# Fitting a nanobody to a Streptomyces flavoprotein

A surface that mixes oily side chains with charged ones poses an awkward problem: a binder must cover the oily parts without stripping water from polar groups and leaving them unpaired. This site, on a flavoprotein domain-containing protein from Streptomyces, presented such a mixture, with leucines and a tryptophan lying near glutamates across strands and helix.

Target sequence: MTPQVLYLIACAAGPTQRDVLPKAEAMLVAPLSCTSLNKWANGIADTLAIGLVSEGVNMGVPVLAMPYFNQAQGRQPAVPRSVADLRAQNVKYLDGPAGYELHPPKQGAPAAFPWERALRALEEVVSG

Starting nanobody: EVQLLESGGGLVQAGDSLRLSCAASGRTSIIYIMGWFRQAPGKEREFVAAINLYEGPTYYADSVKGRFTISRDNAKNTVYLQMNSLKPEDTAIYYCAASRIDSDGLVGLPAYYKYWGQGTQVTVSS

Structure prediction before any mutation:
């Protein structure tokens, strides 16, 4: 699964500006794969989406991430380290009941990804 | 702080055409996508069409492709839904919606849209 980056733009920073430094009020990465999580935490920004959120974090833009991967992937020792690293950078990692609870292997349902929950969390960050 | 006002609804016969308008006012510079949803009695709100206000890509539900056309007039902060070859199944309240999120992968989801109009009734009799 490829992560998506979603922006909220308060001042007409049109779509042609998303290839430059983020001008958004907040960013959402969803769904976040296990691979992308680990690359991001280790400073490997080899996709446009991860590059944009990495820059956003360093510029003080609020960044949220909602994971999508199975429990066996989640048991990988790198995952707890990567999550801790993102949280230390003030990334809001949306896991558990208020985010995405990892599913058992082979029981994923991408169509049931909780987009409404992720989008609501994004709006809450910019409403203050 | 963004207000949306739909107009152009009414009662028509099957096969007729109708054009809906949605005028945006207030803080319109933050709007990236505008779209149309519809809701028939007893049914869930369903995606109809959306347009990217900057680059112009358009998106349509399969049920309306080839019959409906979404367009925009940026000078008037208005989007239009031209509905041709109307069927009784198109009977619904049509809602205009707007989003400030600059990724268009989710245009079909109601939660993607922060701002909503009050709706305009379209009734197609057989």
């Amino acid at each position: 699964m490829t992560p998506q980056v979603l922006y909220l733009i308060a001042c007409a920073a049109g779509p042609t500006q998303r290839d430059v430094l983020p001008k958004a009020e907040a960013m959402l990465v969803a769904p976040l794969s296990c691979t992308s999580l680990n690359k991001w935490a280790n400073g490997i920004a080899d996709t446009l989406a991860i590059g944009l959120v990495s820059e956003g974090v360093n510029m003080g833009v609020p960044v949220l991430a909602m994971p999508y991967f199975n429990q066996a992937q989640g048991r990988q020792p790198a995952v707890p380290r990567s999550v801790a690293d993102l949280r230390a950078q003030n990334v809001k990692y949306l896991d558990g009941p208020a985010g995405y609870e990892l599913h058992p292997p082979k029981q994923g349902a991408p169509a049931a990804f909780p987009w409404e929950r992720a989008l609501r969390a994004l709006e809450e960050v910019v409403s203050g | 702080e963004v207000q949306l006002l739909e107009s152009g609804g009414g009662l028509v016969q099957a096969g007729d055409s109708l054009r809906l308008s949605c005028a945006a006012s207030g803080r319109t510079s933050i709007i990236y996508i505008m779209g149309w949803f519809r809701q028939a009695p007893g049914k869930e709100r369903e995606f109809v069409a959306a347009i990217n206000l900057y680059e112009g890509p358009t998106y349509y539900a399969d049920s309306v492709k080839g019959r409906f056309t979404i367009s925009r007039d940026n000078a008037k902060n208005t989007v239009y839904l031209q509905m041709n070859s109307l069927k009784p199944e198109d009977t619904a309240i049509y809602y205009c919606a707007a989003s400030r999120i600059d990724s268009d992968g989710l245009v079909g989801l109601p939660a993607y849209y922060k701002y909503w109009g009050q709706g305009t009734q379209v009734t197609v009799s057989s």

The nanobody initially made most of its contacts through CDR3, its third binding loop. Each step tested substitutions on the working design, meaning the best one so far. Residues are numbered sequentially along each chain, not by an antibody scheme. All structures and changes in binding were computed, and none was confirmed by measurement.

## Step 1: N52M

N52M, applied to the starting nanobody, yielded a far looser predicted binder. Asn52 in CDR2 had no lasting contact with the target, yet the methionine variant could not be placed reliably. The asparagine may have supported the loop's shape, but the contacts offered no explanation.

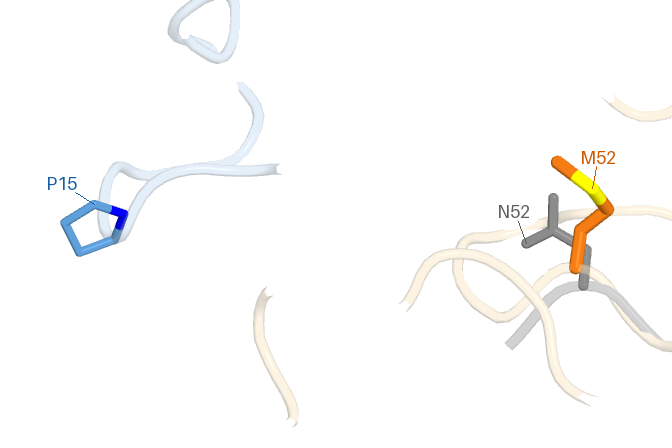
N52M near target Pro15, with the old side chain in gray, the new one in orange and target residues in blue. Dashes in these pictures mark polar contacts in a single prediction; only those that persist from model to model count as bonds in the text.

## Step 2: L106S

With L106S, the target was predicted to be held more weakly. Leu106 in CDR3 had nestled against target Leu6, Trp115 and Leu119. Serine instead touched and hydrogen-bonded to target Tyr7. These polar contacts apparently did not repay the loss of hydrophobic packing.

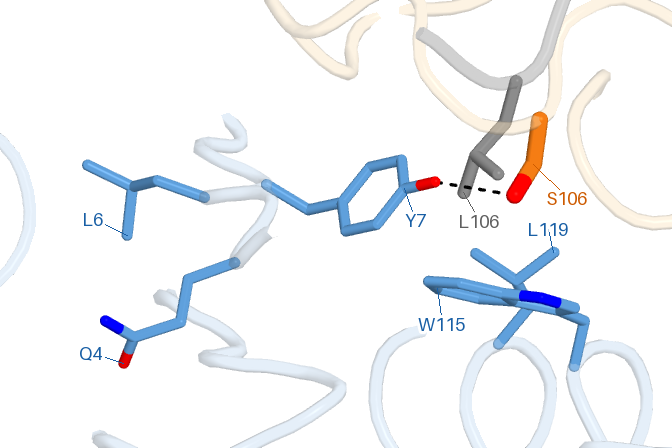
L106S with target Leu6, Tyr7, Trp115 and Leu119.

## Step 3: S103E

S103E seemed to diminish predicted affinity. Ser103 in CDR3 had rested on target Leu6, whereas glutamate lay against target Val5 and Tyr7. The whole pose shifted, with binder Asp102 trading its backbone hydrogen bond to target Arg18 for one to Leu8. The longer, charged side chain may not have fitted the original arrangement.

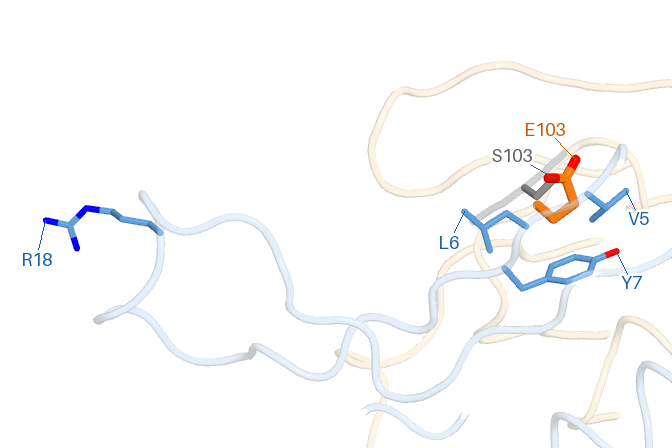
S103E with target Val5, Leu6, Tyr7 and Arg18.

## Step 4: I101V

I101V yielded a binder predicted to be about equivalent to the working design, and was not kept. Ile101 in CDR3 had touched target Leu8 and Leu122, while valine touched Ile9 and Leu122. A slightly smaller branched hydrophobe appeared to do much the same job.

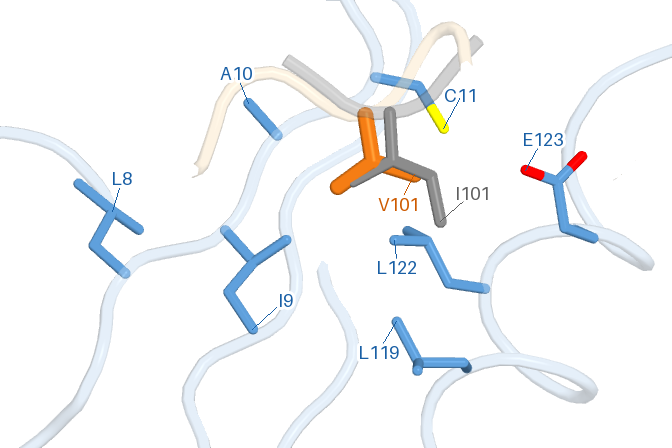
I101V with target Leu8, Ile9 and Leu122.

## Step 5: R100L

Had R100L been adopted, the predicted hold on the target would have been far weaker. Arg100 in CDR3 had lain against target Leu8 and Val126 and formed a salt bridge with Glu123. With leucine, no dependable binding pose emerged. Leucine offers hydrocarbon but neither arginine's reach nor its charge, which probably mattered here.

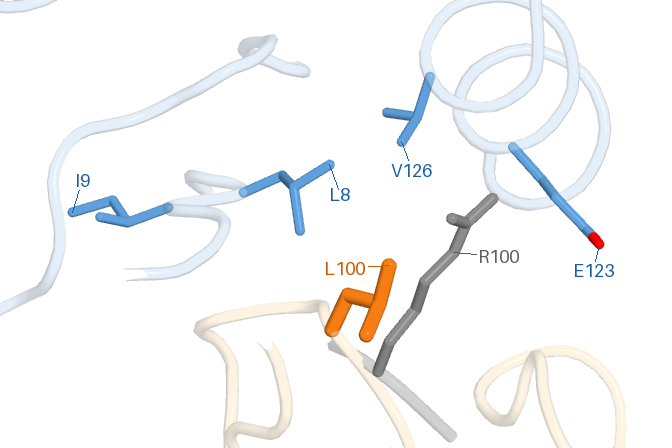
R100L with target Leu8, Ile9, Glu123 and Val126.

## Step 6: D102N

D102N seemed to enhance predicted affinity and entered the working design. Asp102 in CDR3 had contacted target Tyr7 and Ile9, with a backbone hydrogen bond to Arg18. Asparagine kept the packing but bonded instead to the backbone of target Tyr7, using both its own backbone and its side chain. An amide can donate hydrogen bonds where a carboxylate cannot, which plausibly suited this strand.

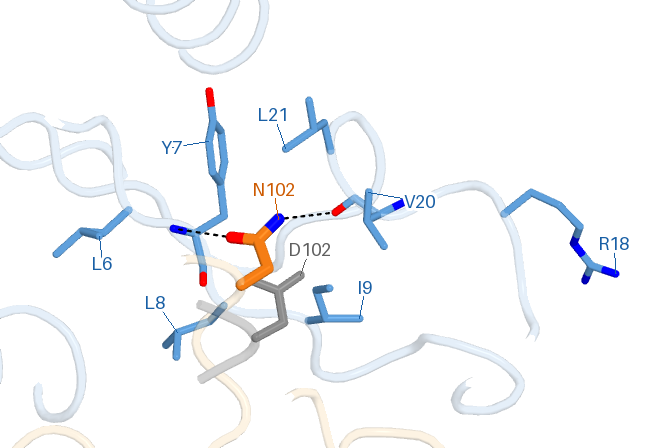
D102N with target Tyr7, Ile9 and Arg18.

## Step 7: L106W

L106W, applied to the D102N design, yielded a far looser predicted binder. Tryptophan met target Leu6, Trp115 and Leu119, just as leucine had, while binder Ser103 lost touch with target Leu6. So small a change in contacts did not explain so large a drop.

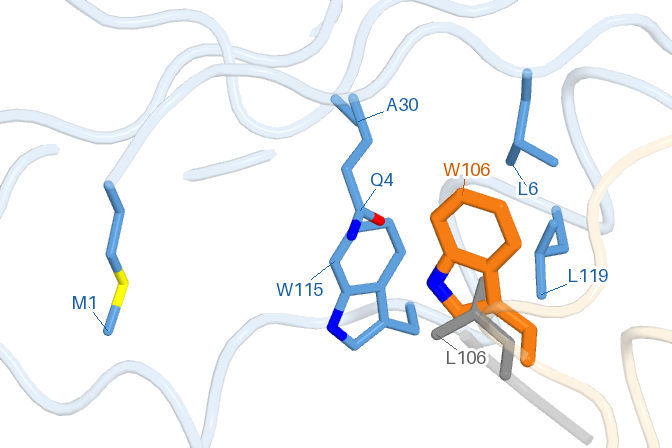
L106W with target Leu6, Trp115 and Leu119.

## Step 8: G105M

With G105M, the target was expected to be held about equally tightly, so glycine stayed. Gly105 in CDR3 had no consistent partner. Methionine reached target Gln4, but binder Leu109 came away from target Trp115, and the gain and loss may have cancelled.

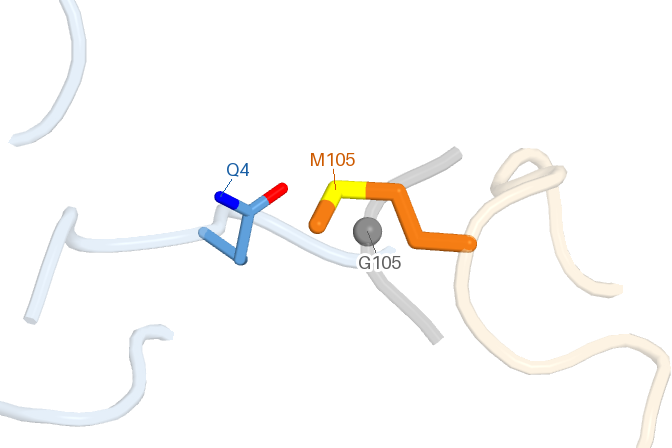
G105M beside target Gln4.

## Step 9: G105T

G105T appeared to enhance computed affinity and was carried forward. Where glycine had offered nothing, threonine hydrogen-bonded to target Gln4. Binder Tyr112 also settled against target Leu119, although binder Ser103 and Leu109 left target Leu6 and Trp115, respectively. A small hydroxyl-bearing side chain may have matched glutamine's amide better than methionine did.

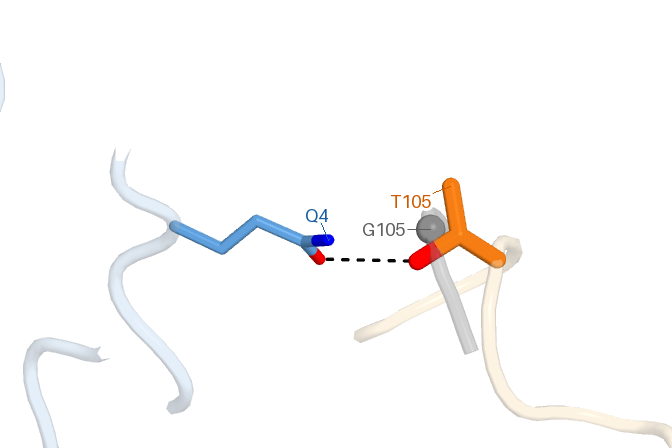
G105T beside target Gln4.

## Step 10: Y54R/E55G/L106W

Y54R/E55G/L106W yielded a tighter predicted binder, and all three joined D102N/G105T in the working design. In CDR2, Tyr54 had rested on target Ala12, whereas arginine only grazed Ile9. Binder position 55 had no stable contact before or after. Leu106 had by now been touching only target Trp115 and Leu119, and tryptophan added Leu6.

Binder Asn102 also gained contact with target Leu6, and binder Leu109 with target Glu116, while the Gln4 bond and Tyr112 packing from step 9 disappeared. Broader hydrophobic coverage may have helped, but this step could not single out any substitution, and L106W alone had fared badly earlier.

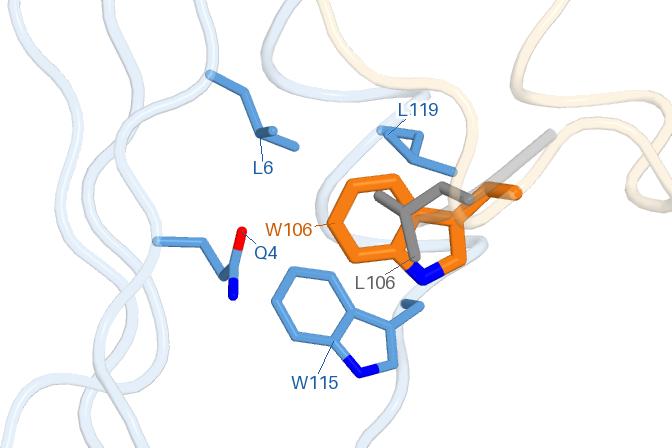
L106W with target Gln4, Leu6, Trp115 and Leu119.

## Step 11: R100Y

Had R100Y been adopted, the modelled hold would have been far weaker. Binder Arg100 now touched target Leu8, paired backbone to backbone with Ile9, and formed salt bridges with Glu25 and Glu123. The tyrosine variant had no trustworthy pose. As with leucine, removing a positive charge from an acidic neighbourhood was a likely cause.

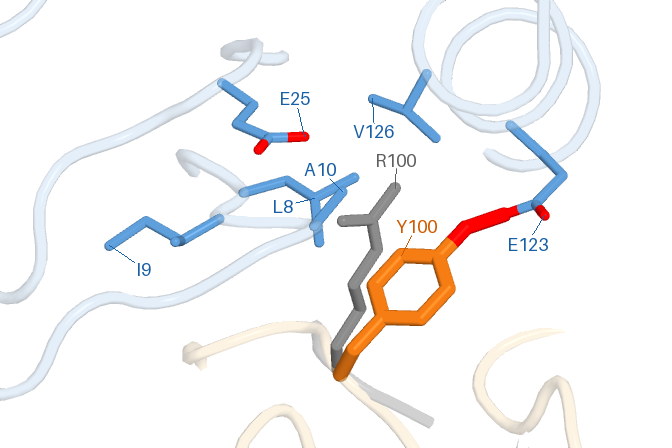
R100Y with target Leu8, Ile9, Glu25 and Glu123.

## Step 12: I30W/R100N/L109F

I30W/R100N/L109F seemed to diminish predicted affinity sharply. Ile30 in CDR1 had lain against target Ile9 and Ala10, binder Leu109 had touched target Glu116, and binder Arg100 had supplied its salt bridges. The variant could not be positioned with confidence. Losing arginine was the obvious suspect, though the bulky aromatics could have contributed.

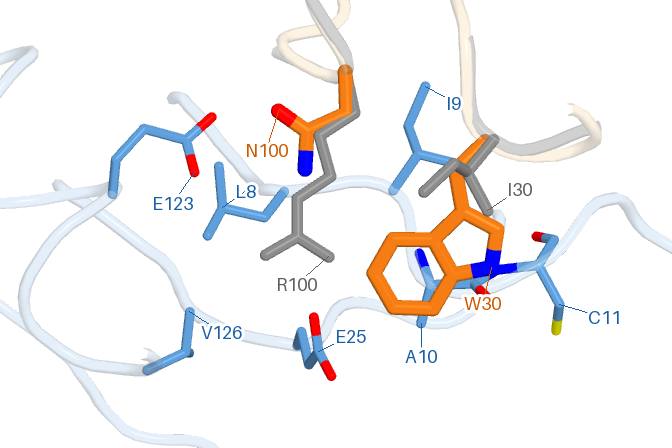
R100N and I30W, laid onto the earlier design's pose, with target Ile9, Ala10, Glu25 and Glu123.

## Step 13: R27G/I30E/S103N

R27G/I30E/S103N yielded a far looser computed binder. Arg27 in CDR1 had hydrogen-bonded to the backbone of target Ala10, binder Ile30 had covered target Ile9 and Ala10, and binder Ser103 had just brushed target Leu6. No reliable complex emerged afterwards. Removing the bond or putting a charge against hydrophobic residues could each have hurt, but the effects were not separated.

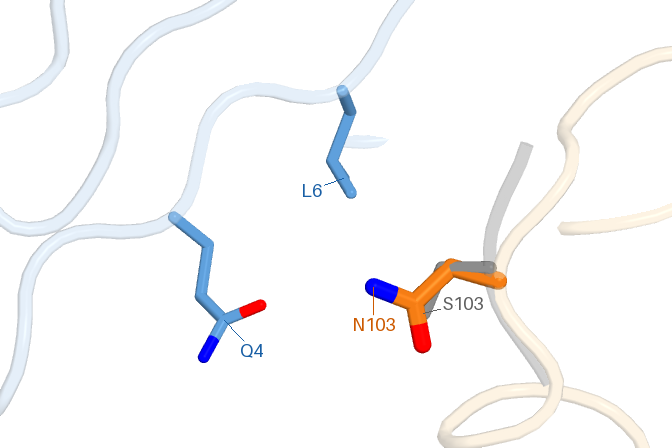
S103N, laid onto the earlier design's pose, with target Gln4 and Leu6.

## Step 14: W106L

With W106L, the target was predicted to be held more weakly, so tryptophan stayed. Leucine retained target Trp115 and Leu119 but lost Leu6. Binder Thr105 recovered its bond to target Gln4, while binder Leu109 left target Glu116. This reversal isolated a benefit of tryptophan in this background, perhaps because it reached target Leu6 where leucine no longer did. In step 7, leucine had already made that contact.

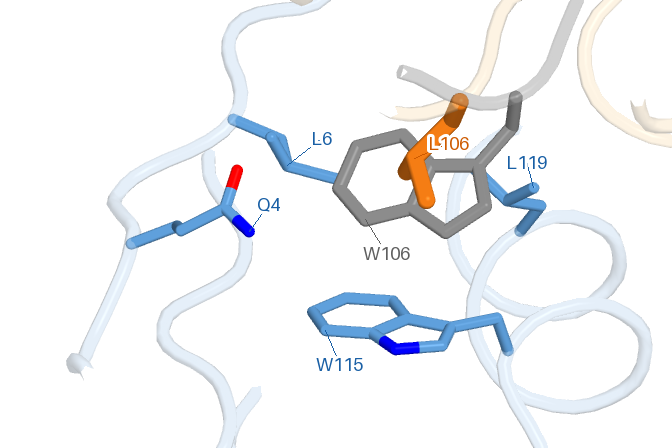
W106L with target Gln4, Leu6, Trp115 and Leu119.

## Step 15: Y112R

Y112R appeared to diminish predicted affinity greatly. Tyr112 in CDR3 had only skimmed target Leu119, and arginine made fuller contact with it. Elsewhere, however, binder Tyr32 left target Ile9, and binder Arg100 lost its backbone bond to target Ile9 and its salt bridge to Glu25. The tyrosine may have helped position the binding loops.

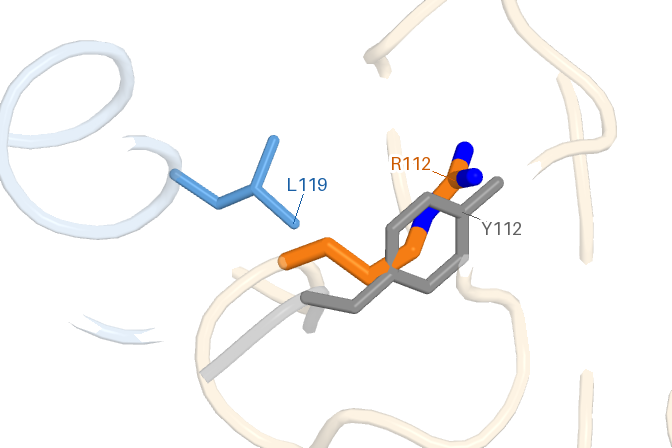
Y112R beside target Leu119.

## What this target wants

The best design came from step 10 and carried Y54R/E55G/D102N/G105T/L106W. It was predicted to bind far better than the start, with a confidently modelled interface.

Final sequence: EVQLLESGGGLVQAGDSLRLSCAASGRTSIIYIMGWFRQAPGKEREFVAAINLRGGPTYYADSVKGRFTISRDNAKNTVYLQMNSLKPEDTAIYYCAASRINSDTWVGLPAYYKYWGQGTQVTVSS

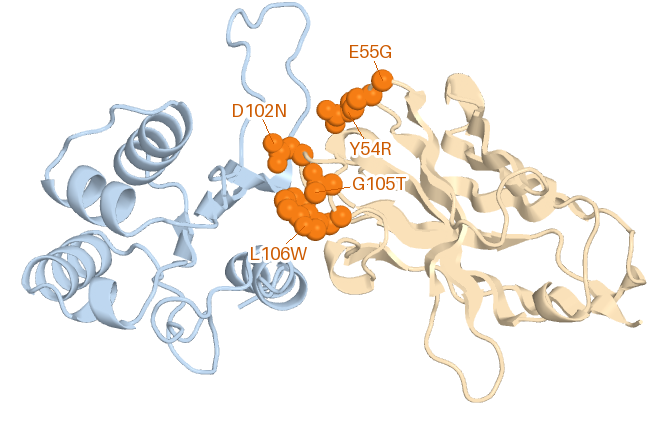
The final complex, with the target pale blue, the binder pale orange and side chains that differ from the start as orange spheres.

The predictions favored an interface carried by CDR3. That meant arginine at binder position 100 for target Glu25 and Glu123, isoleucine or valine at 101 against target Leu122, and asparagine at 102 to bond with the backbone of target Tyr7. Binder position 106 did best with a hydrophobe spanning target Leu6, Trp115 and Leu119, with the choice of leucine or tryptophan depending on the surrounding sequence. Threonine at binder position 105 helped when introduced, although its hydrogen bond did not persist. CDR1 completed the interface around target Ile9 and Ala10.

The predictions argued against removing the binder's Arg100, placing serine at 106 or glutamate at 103, and, less conclusively, disturbing Arg27 and Ile30. They also counselled care with residues that hardly touched the target, since N52M and Y112R both cost a great deal of predicted affinity.